The binder covers a surface formed by a long, glycine-rich loop, the helix that leads into it, and a neighboring patch of strands and a shorter loop. The target is a DUF2528 domain-containing protein from Gammaproteobacteria, and the binder is an antibody Fv. None of these variants has been made or tested; structures and outcomes alike are computed.

Target sequence: MSDSTATENAIKRYIVKDTWKDFEVTLEVDHSILTEERATMINEFWMDHDDRLDQENGNVVRAVIRLAGTSLINTFLDGGASFSDTSTGDYVSSSFHDEEGWGGTIAGSAYGWCGIRVIAADVEQPSFDDVALVEVAL

Starting design: VH: QVQLQQWGAGLLKPSETLSLTCAVYGGFTKGSVYSWIRQPPGKGLEWIGEINSGRITTYNPSLKSRVTMSVDTSKNQFSLKVSSVTAADTAVYFCARDSWKPEDPAVWGKGTTVTVSS VL: QSVLTQPPSASGTPGQRVSISCSGSSSNIGGNYVWWYQQLPGTAPKLLIFNDDKRPSGVPDRFSGSKSGTSASLAISGLRSEDEADYYCAAFDHSDIAFVFGTGTKVTVL

Modelled complex:
Amino acid sequence: MSDSTATENAIKRYIVKDTWKDFEVTLEVDHSILTEERATMINEFWMDHDDRLDQENGNVVRAVIRLAGTSLINTFLDGGASFSDTSTGDYVSSSFHDEEGWGGTIAGSAYGWCGIRVIAADVEQPSFDDVALVEVAL
Amino acid sequence: QVQLQQWGAGLLKPSETLSLTCAVYGGFTKGSVYSWIRQPPGKGLEWIGEINSGRITTYNPSLKSRVTMSVDTSKNQFSLKVSSVTAADTAVYFCARDSWKPEDPAVWGKGTTVTVSS
Amino acid sequence: QSVLTQPPSASGTPGQRVSISCSGSSSNIGGNYVWWYQQLPGTAPKLLIFNDDKRPSGVPDRFSGSKSGTSASLAISGLRSEDEADYYCAAFDHSDIAFVFGTGTKVTVL
Repeated sequence: MSDSTATENAIKRYIVKDTWKDFEVTLEVDHSILTEERATMINEFWMDHDDRLDQENGNVVRAVIRLAGTSLINTFLDGGASFSDTSTGDYVSSSFHDEEGWGGTIAGSAYGWCGIRVIAADVEQPSFDDVALVEVAL
Repeated sequence: QVQLQQWGAGLLKPSETLSLTCAVYGGFTKGSVYSWIRQPPGKGLEWIGEINSGRITTYNPSLKSRVTMSVDTSKNQFSLKVSSVTAADTAVYFCARDSWKPEDPAVWGKGTTVTVSS
Repeated sequence: QSVLTQPPSASGTPGQRVSISCSGSSSNIGGNYVWWYQQLPGTAPKLLIFNDDKRPSGVPDRFSGSKSGTSASLAISGLRSEDEADYYCAAFDHSDIAFVFGTGTKVTVL
């Protein structure tokens, strides 16, 4: 019998999605790396850590994954992002890992110290075509 | 252009501390990791550990109790210490910069031969 | 501690194709990218393949990498005398939280 089940639950995929807009990022998480201990360290680096923990019913790992998606969406709002290819995802992941509080790069690992890898994103800025001018009464 | 130069004492007695230094010409690059790898005579490569731009160290679990890595950013240098050496620590030791970004190719030092007398 | 297993040797004549296997587990090759290094006699290793099948600039396209499940393979087509070297696979292992090299394969050109 192979022990394949021991590691299959370590890698999970998540979508972090803006509840109002069509912004989303797809994350892949290695839970053998993003332990409760590491997630606590990441969460406590940022302000409002108790509120994030409460919103995820005391699950600090979920709170950190949701925070990562939030941070990535905010980063992408400056110029937009739309990708699903591995090369772009790995480049974005590396940049994300090097942001303060995320622990940095680990050689040979797309997941970094934090255990979070960016797989895809869809955060589009509107163009001139996407908006309309409407006059309203004073 | 990144180049690595490494140095340190090459002949040790058992129980001494191995100390090696690697200078990173061109400076430290954000998003890279800086590592030490060793190769016993006639044998394969063994990863010792690495340090990233955030100063997080990760060590080979089999060596972790004896290994310390450090960085001197003012000199663009990173260092390795291996305590309580034995003949099994005889090897060529390489420093390396690794990056998985295609624009930042991996770079290795030329190696330092360390012999621990038996 | 995890081990990536390679055959100790492989050989071929000039122009032939040589393949080197690298066998791991779900905690390393199965979940992470595979890297390949070439080590010419008396020199430091050089990165040959990264991210399973990508070549750094300057590496000829006769070197190719592939992965299936928990195993990876390096192929050298059009074998040349300067390809005589030791070859190592490597991968991150998420159980040990460590970078792991393969056992190494000596390629001989006959």

Binder residues carry the prefix H: for the heavy chain or L: for the light chain, and residues without a prefix belong to the target. Numbering runs sequentially along each chain and follows no antibody scheme.

In the starting design, CDR-H2 hydrogen-bonds to the backbone of the long loop at G103, T105 and A107, while aromatic side chains from the light chain gather around G108. On the helix, H:K30 rests against D98 and L:Y33 against D90. CDR-L3 reaches across to D30, S32 and I33. Each trial makes one edit to the running best, which is initially this design.

Trial 1 makes L:I97V in CDR-L3, shortening an isoleucine that only grazes S32, I33 and R38. Predicted binding with L:I97V holds, and the running best is unchanged. The valine has no lasting contact with the target, which suggests that the isoleucine's light touch contributes little.

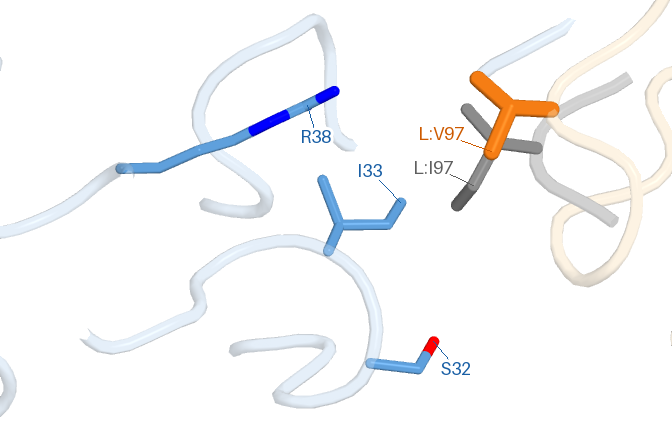
L:I97V beside S32, I33 and R38, with the old side chain in gray, the new one in orange and target residues in blue. The close-ups each come from a single predicted structure, whose polar contacts are dashed; only those that persist from model to model count as bonds in the text.

Trial 2 is H:K101N in CDR-H3, where the lysine lies against Y91 on the helix. As a result of the edit, computed affinity stays about level, so the lysine remains. The asparagine gives up Y91, while elsewhere the backbone of L:S26 gains a hydrogen bond to T7. Either the Y91 contact is worth little or the two changes offset each other.

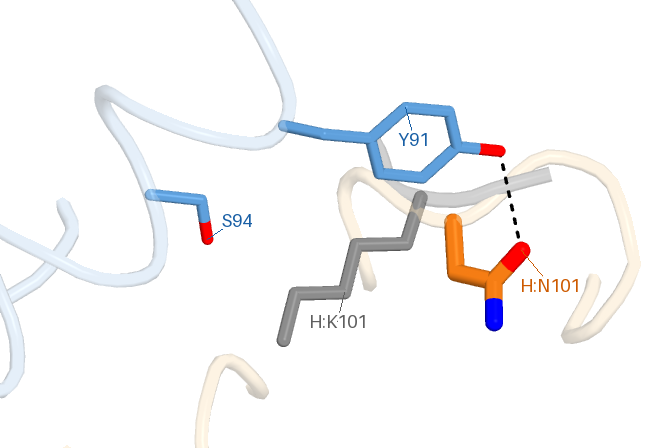
H:K101N with target residues Y91 and S94.

Trial 3 makes H:G54Q in CDR-H2, at a glycine that has no settled contact with the target. Binding after H:G54Q is predicted to be far stronger, and this variant becomes the running best. The glutamine hydrogen-bonds to the backbone of D98, E99 and G103 and lies against G103 and G104, while H:N52 loses its packing against G104.

Where a helix ends and a glycine-rich loop begins, backbone groups are often exposed and short of partners. Glutamine has the length to reach them and an amide that both donates and accepts hydrogen bonds, which probably explains the size of the gain.

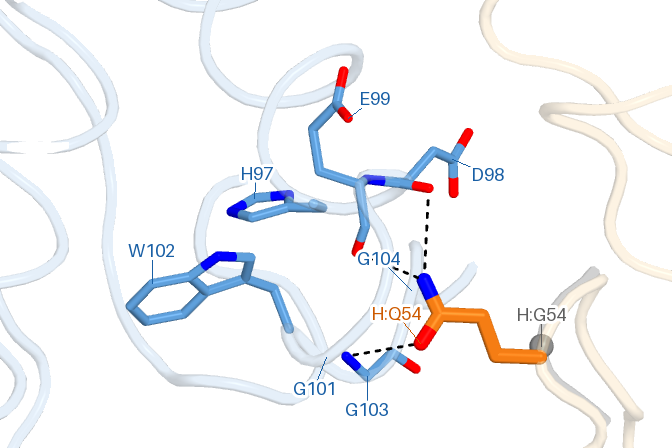
H:G54Q with target residues H97, D98, E99 and G101 through G104.

Trial 4 is L:I97L, replacing an isoleucine that in the current model only brushes I33. The modelled interaction keeps roughly the strength of the running best, and the edit is not carried forward. Leucine skims I33 and R38 without settling against either, and a hydrogen bond from L:S26 to T7 disappears. In this background, moving the side chain's branch point seems to add no useful packing.

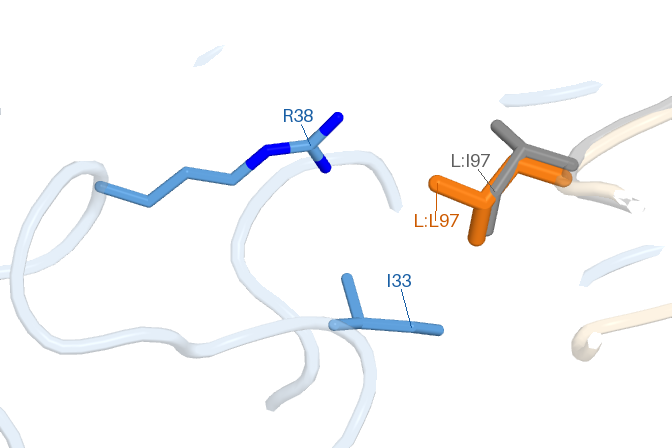
L:I97L with target residues I33 and R38.

Trial 5 makes H:S53N in CDR-H2, where the serine sits just within reach of D98. The variant is expected to engage the target about as strongly as the running best does, so the serine stays. Asparagine has the same faint contact with D98. H:V33 picks up packing against I106, with no evident benefit overall.

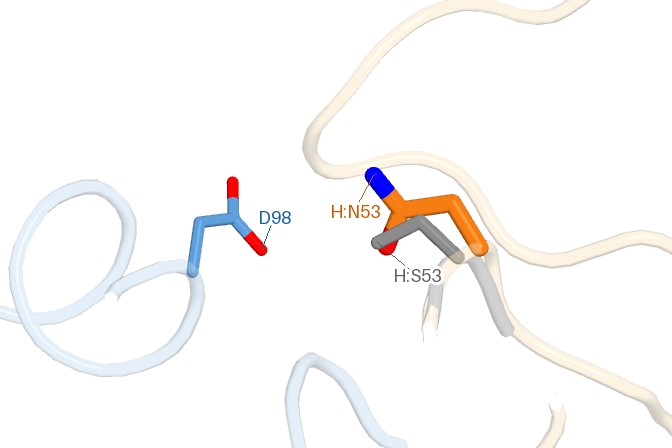
H:S53N with target residue D98.

Trial 6 is L:N32Q in CDR-L1, lengthening an asparagine that lightly touches G108 and S109. In the prediction, the L:N32Q mutant looks like an improvement, and it becomes the running best. The glutamine still grazes G108 and S109 and now also approaches D30 and Y111. The extra methylene may help by bringing the amide toward those residues, though contacts this faint do not fully explain the gain.

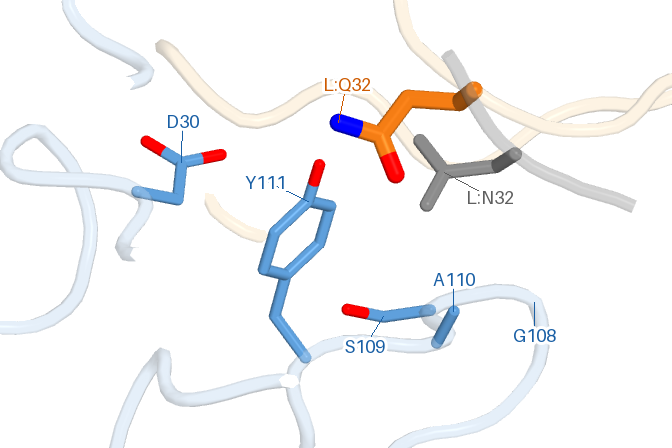
L:N32Q with target residues D30 and G108 through Y111.

Trial 7 applies L:I97L to the design that now carries L:Q32, in which the isoleucine skims S32, I33 and R38. Predicted binding with L:I97L improves, and the edit joins the running best. This time leucine packs against I33, and L:Q32 also settles against Y111.

A closer fit between aliphatic side chains is a plausible reason. Since the same edit is neutral in trial 4, its benefit appears to depend on L:Q32, perhaps because the two residues together seat the light chain better. A neutral edit can therefore deserve another look once the surrounding interface has changed.

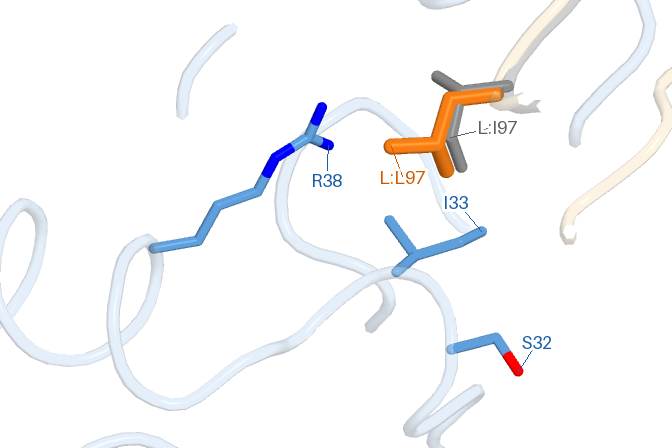
L:I97L with target residues S32, I33 and R38.

Trial 8 makes L:Q32L, at a glutamine that now hydrogen-bonds to D30 and rests on Y111. As a result of L:Q32L, predicted affinity decreases, and the glutamine is retained. Leucine preserves the Y111 packing but cannot bond to D30. Taken with the asparagine, which is polar but shorter, this suggests that the position needs both reach and a polar tip.

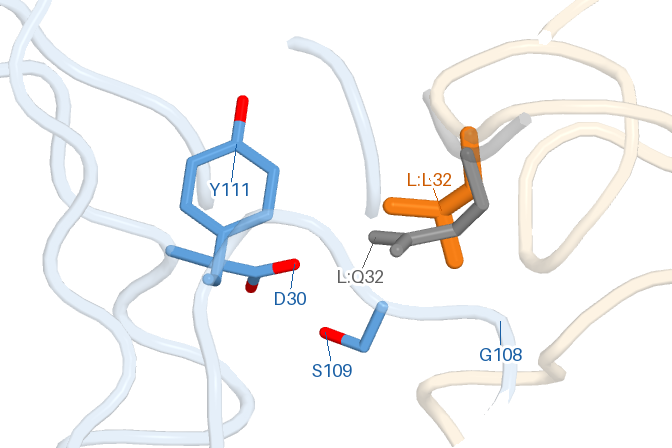
L:Q32L with target residues D30, G108, S109 and Y111.

Trial 9 is H:I56T in CDR-H2, where the isoleucine lies against G103 and W113. Computed binding after H:I56T is weaker, so the isoleucine stays. Threonine still contacts W113 and trades the G103 packing for a hydrogen bond to that residue's backbone. The new bond probably fails to repay the loss of nonpolar surface beside the tryptophan and the cost of taking a hydroxyl out of water.

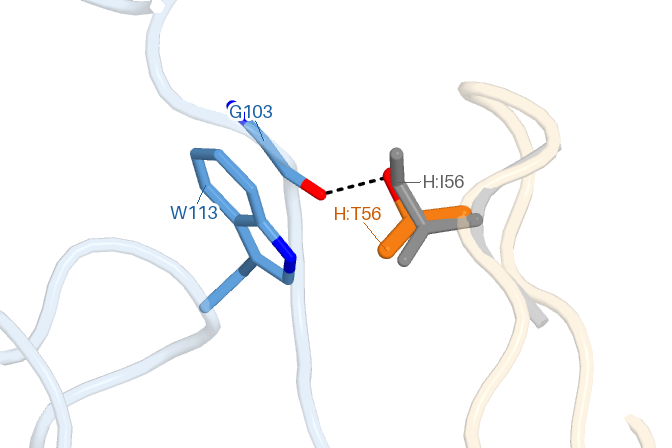
H:I56T with target residues G103 and W113.

Trial 10 makes H:S99T in CDR-H3, at a serine with no persistent target contact. The modelled interaction gains strength over the running best, and the edit is carried forward. Threonine itself only brushes T105, but its neighbor H:W100 gains packing against A107. The effect may be indirect, with the beta-branched side chain restricting CDR-H3 and presenting the tryptophan more favorably.

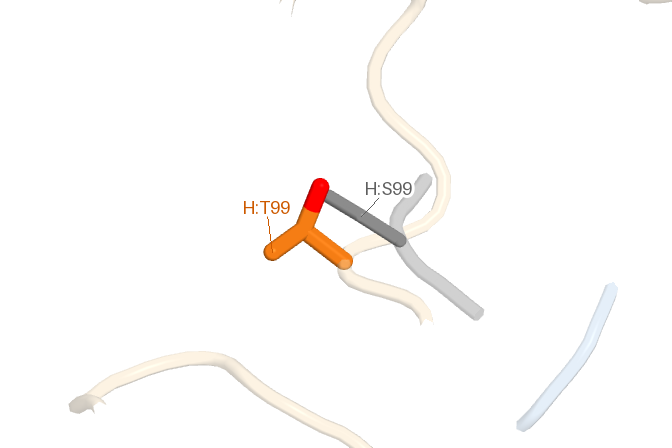
H:S99T, with no target residue near enough to be drawn.

Trial 11 is L:S26G in CDR-L1, removing a side chain at a position that has only glancing contact with T7. The variant is predicted to engage the target about as strongly as the running best does, and it is set aside. Glycine grazes T7 too, so the serine hydroxyl seems to matter little here.

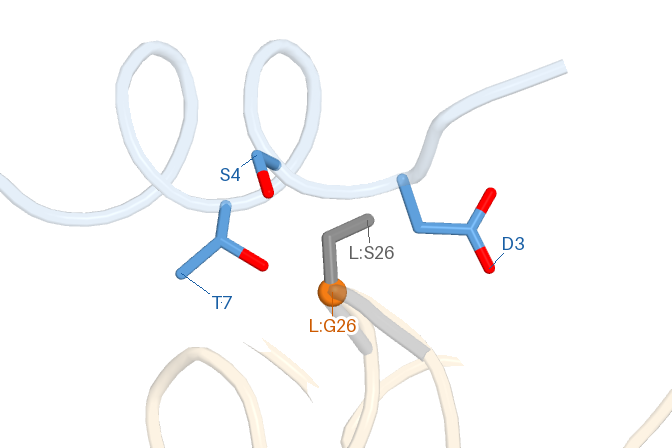
L:S26G with target residues D3, S4 and T7.

Trial 12 makes L:N51H in CDR-L2, where the asparagine lightly touches D90. Honestly, the L:N51H mutant looks like a wash in the prediction, and the running best stands. Histidine stays in equally marginal contact with D90, so its ring apparently finds nothing more to hold.

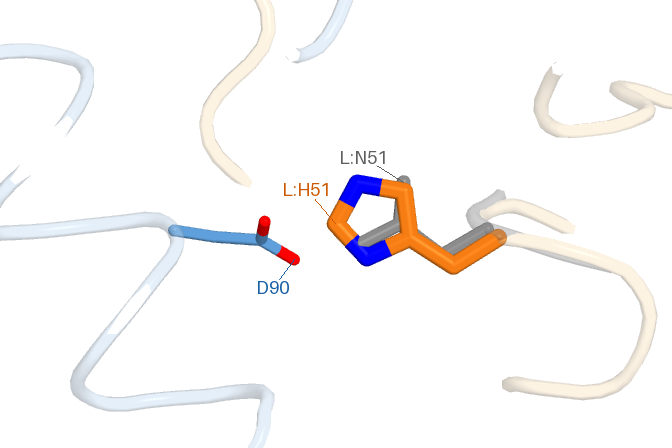
L:N51H with target residue D90.

Trial 13 is L:F99L in CDR-L3, replacing a phenylalanine that covers A107 and G108. Modelled binding with L:F99L holds, and the phenylalanine is kept. Leucine packs against A107 alone, and L:W35 also loses its packing against G108. A smaller hydrophobe appears sufficient here, perhaps because A107 remains covered.

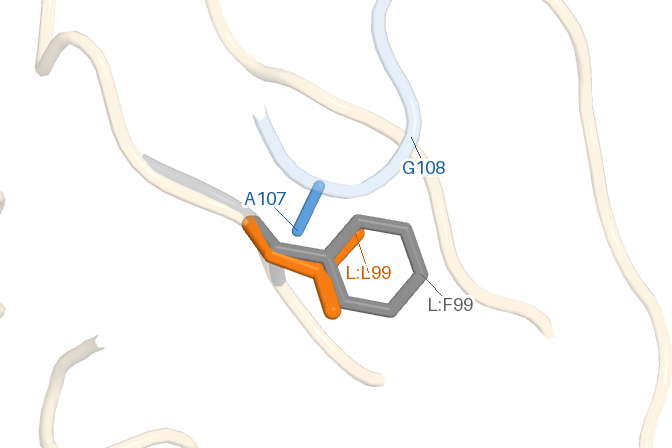
L:F99L with target residues A107 and G108.

Trial 14 makes L:Y33W in CDR-L1. The tyrosine hydrogen-bonds to D90 and R117 and packs against D90 and A110. As a result of L:Y33W, expected affinity decreases, so the tyrosine remains.

Tryptophan spreads over D90, G108, S109 and A110, and its backbone hydrogen-bonds to that of G108. Elsewhere, L:Q32 gains a hydrogen bond to S109, and H:W100 loses its packing against G108. The bonds to D90 and R117 are gone, however, and the likely reading is that a hydroxyl placed between these charged residues is worth more than the larger ring's broader contact.

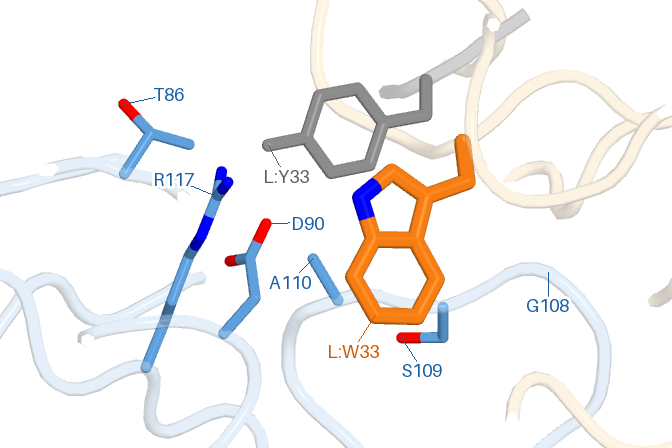
L:Y33W with target residues T86, D90, G108, S109, A110 and R117.

Trial 15 is L:L97G, removing the leucine side chain that rests on I33. Binding after L:L97G is predicted to be weaker, and the leucine stays. Glycine makes no stable contact, and L:Q32 loses both its bond to D30 and its packing against Y111. L:H94 exchanges packing against S32 for a hydrogen bond to it. As in trial 7, L:L97 and L:Q32 appear to support each other, though added flexibility from glycine could also contribute.

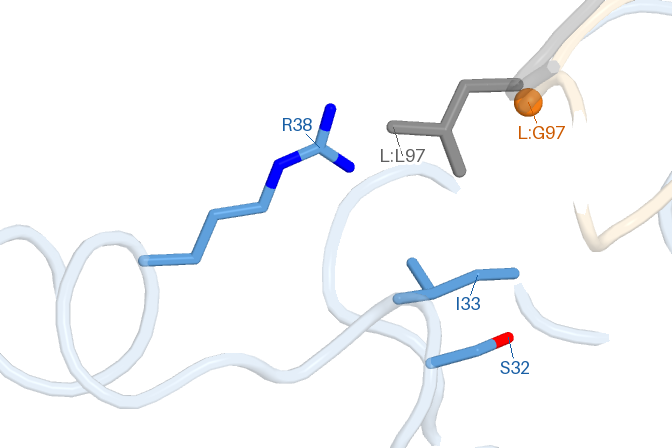
L:L97G with target residues S32, I33 and R38.

Trial 16 makes H:E103D in CDR-H3, shortening a glutamate that just reaches Y91. The computed interaction keeps about the strength of the running best, which is left as it is. Aspartate retains the charge but has no steady hold on the target. Together with trial 2, this suggests that contact with Y91 adds little.

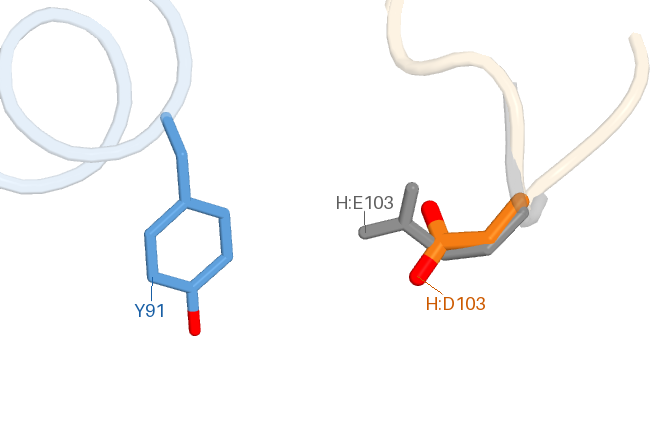
H:E103D with target residue Y91.

Trial 17 is L:N51K, at the CDR-L2 asparagine that grazes D90. The variant is predicted to engage the target less strongly than the running best does, and the asparagine is kept. Lysine forms a salt bridge with D90, H:V33 gains packing against I106, and H:W100 leaves A107 while picking up S109 and A110.

The added contacts do not account for the decline. Partly burying a lysine near R117 may cost more than the salt bridge returns, or the shift of H:W100 may undo the packing gained in trial 10. Either would fit the neutral result for histidine, which is usually uncharged and shows no such shift.

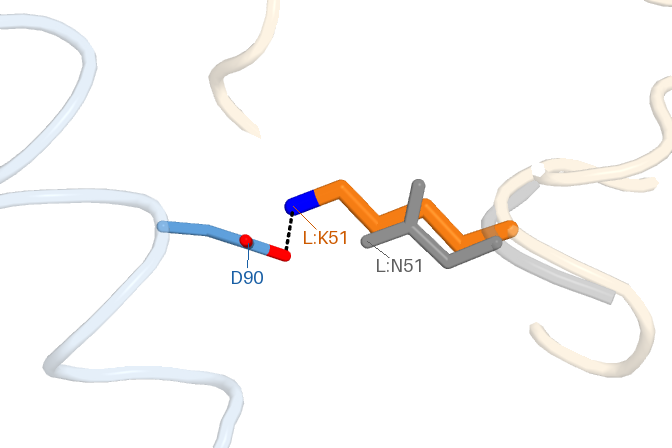
L:N51K with target residue D90.

The best design of the series is the one from trial 10, carrying H:G54Q, H:S99T, L:N32Q and L:I97L. Its predicted binding ranks far above that of the starting design, and its interface is modelled with confidence.

Final design: VH: QVQLQQWGAGLLKPSETLSLTCAVYGGFTKGSVYSWIRQPPGKGLEWIGEINSQRITTYNPSLKSRVTMSVDTSKNQFSLKVSSVTAADTAVYFCARDTWKPEDPAVWGKGTTVTVSS VL: QSVLTQPPSASGTPGQRVSISCSGSSSNIGGQYVWWYQQLPGTAPKLLIFNDDKRPSGVPDRFSGSKSGTSASLAISGLRSEDEADYYCAAFDHSDLAFVFGTGTKVTVL

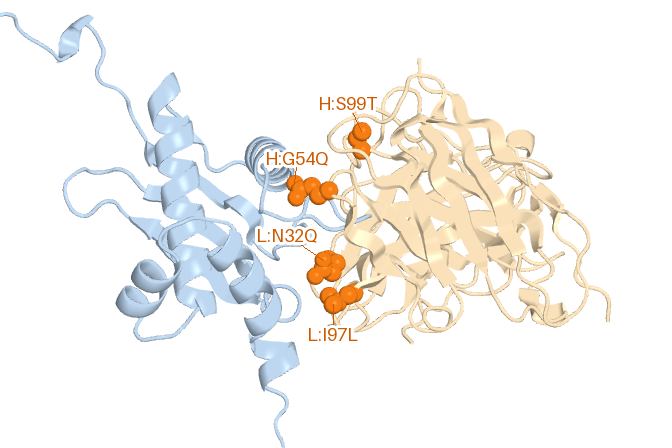
The whole final complex, with the target in pale blue, the binder in pale orange and the side chains that differ from the start as orange spheres.

The predictions favor a binder that supplies hydrogen bonds to the target's backbone at the end of the helix and along the long loop. H:Q54 gives the largest gain, and in the final model it bonds to the backbone of H97, D98, E99 and G103. H:N52 and H:E50 extend this pattern to T105 and A107, although neither is varied here. On the light chain, the favored residues combine packing with a well-placed polar group: L:Y33 links D90 and R117, and L:Q32 reaches D30 while lying against Y111.

Around these bonds, the models favor hydrophobic side chains, with H:I56 against W113 and L:L97 against I33, the latter in company with L:Q32. Threonine is preferred to serine at H:99, possibly because it helps H:W100 sit on A107. L:W35, L:F92 and L:H94 add further ring contacts whose individual worth is untested, while L:99 accepts either phenylalanine or leucine.

The edits tried at H:S53, H:K101, H:E103 and L:S26 leave predicted binding about where it is. The predictions argue against leucine at L:32, tryptophan at L:33, lysine at L:51, glycine at L:97 and threonine at H:56. Several of these bring a new hydrogen bond or salt bridge, so on this surface an added contact is best weighed against the packing and bonds it displaces.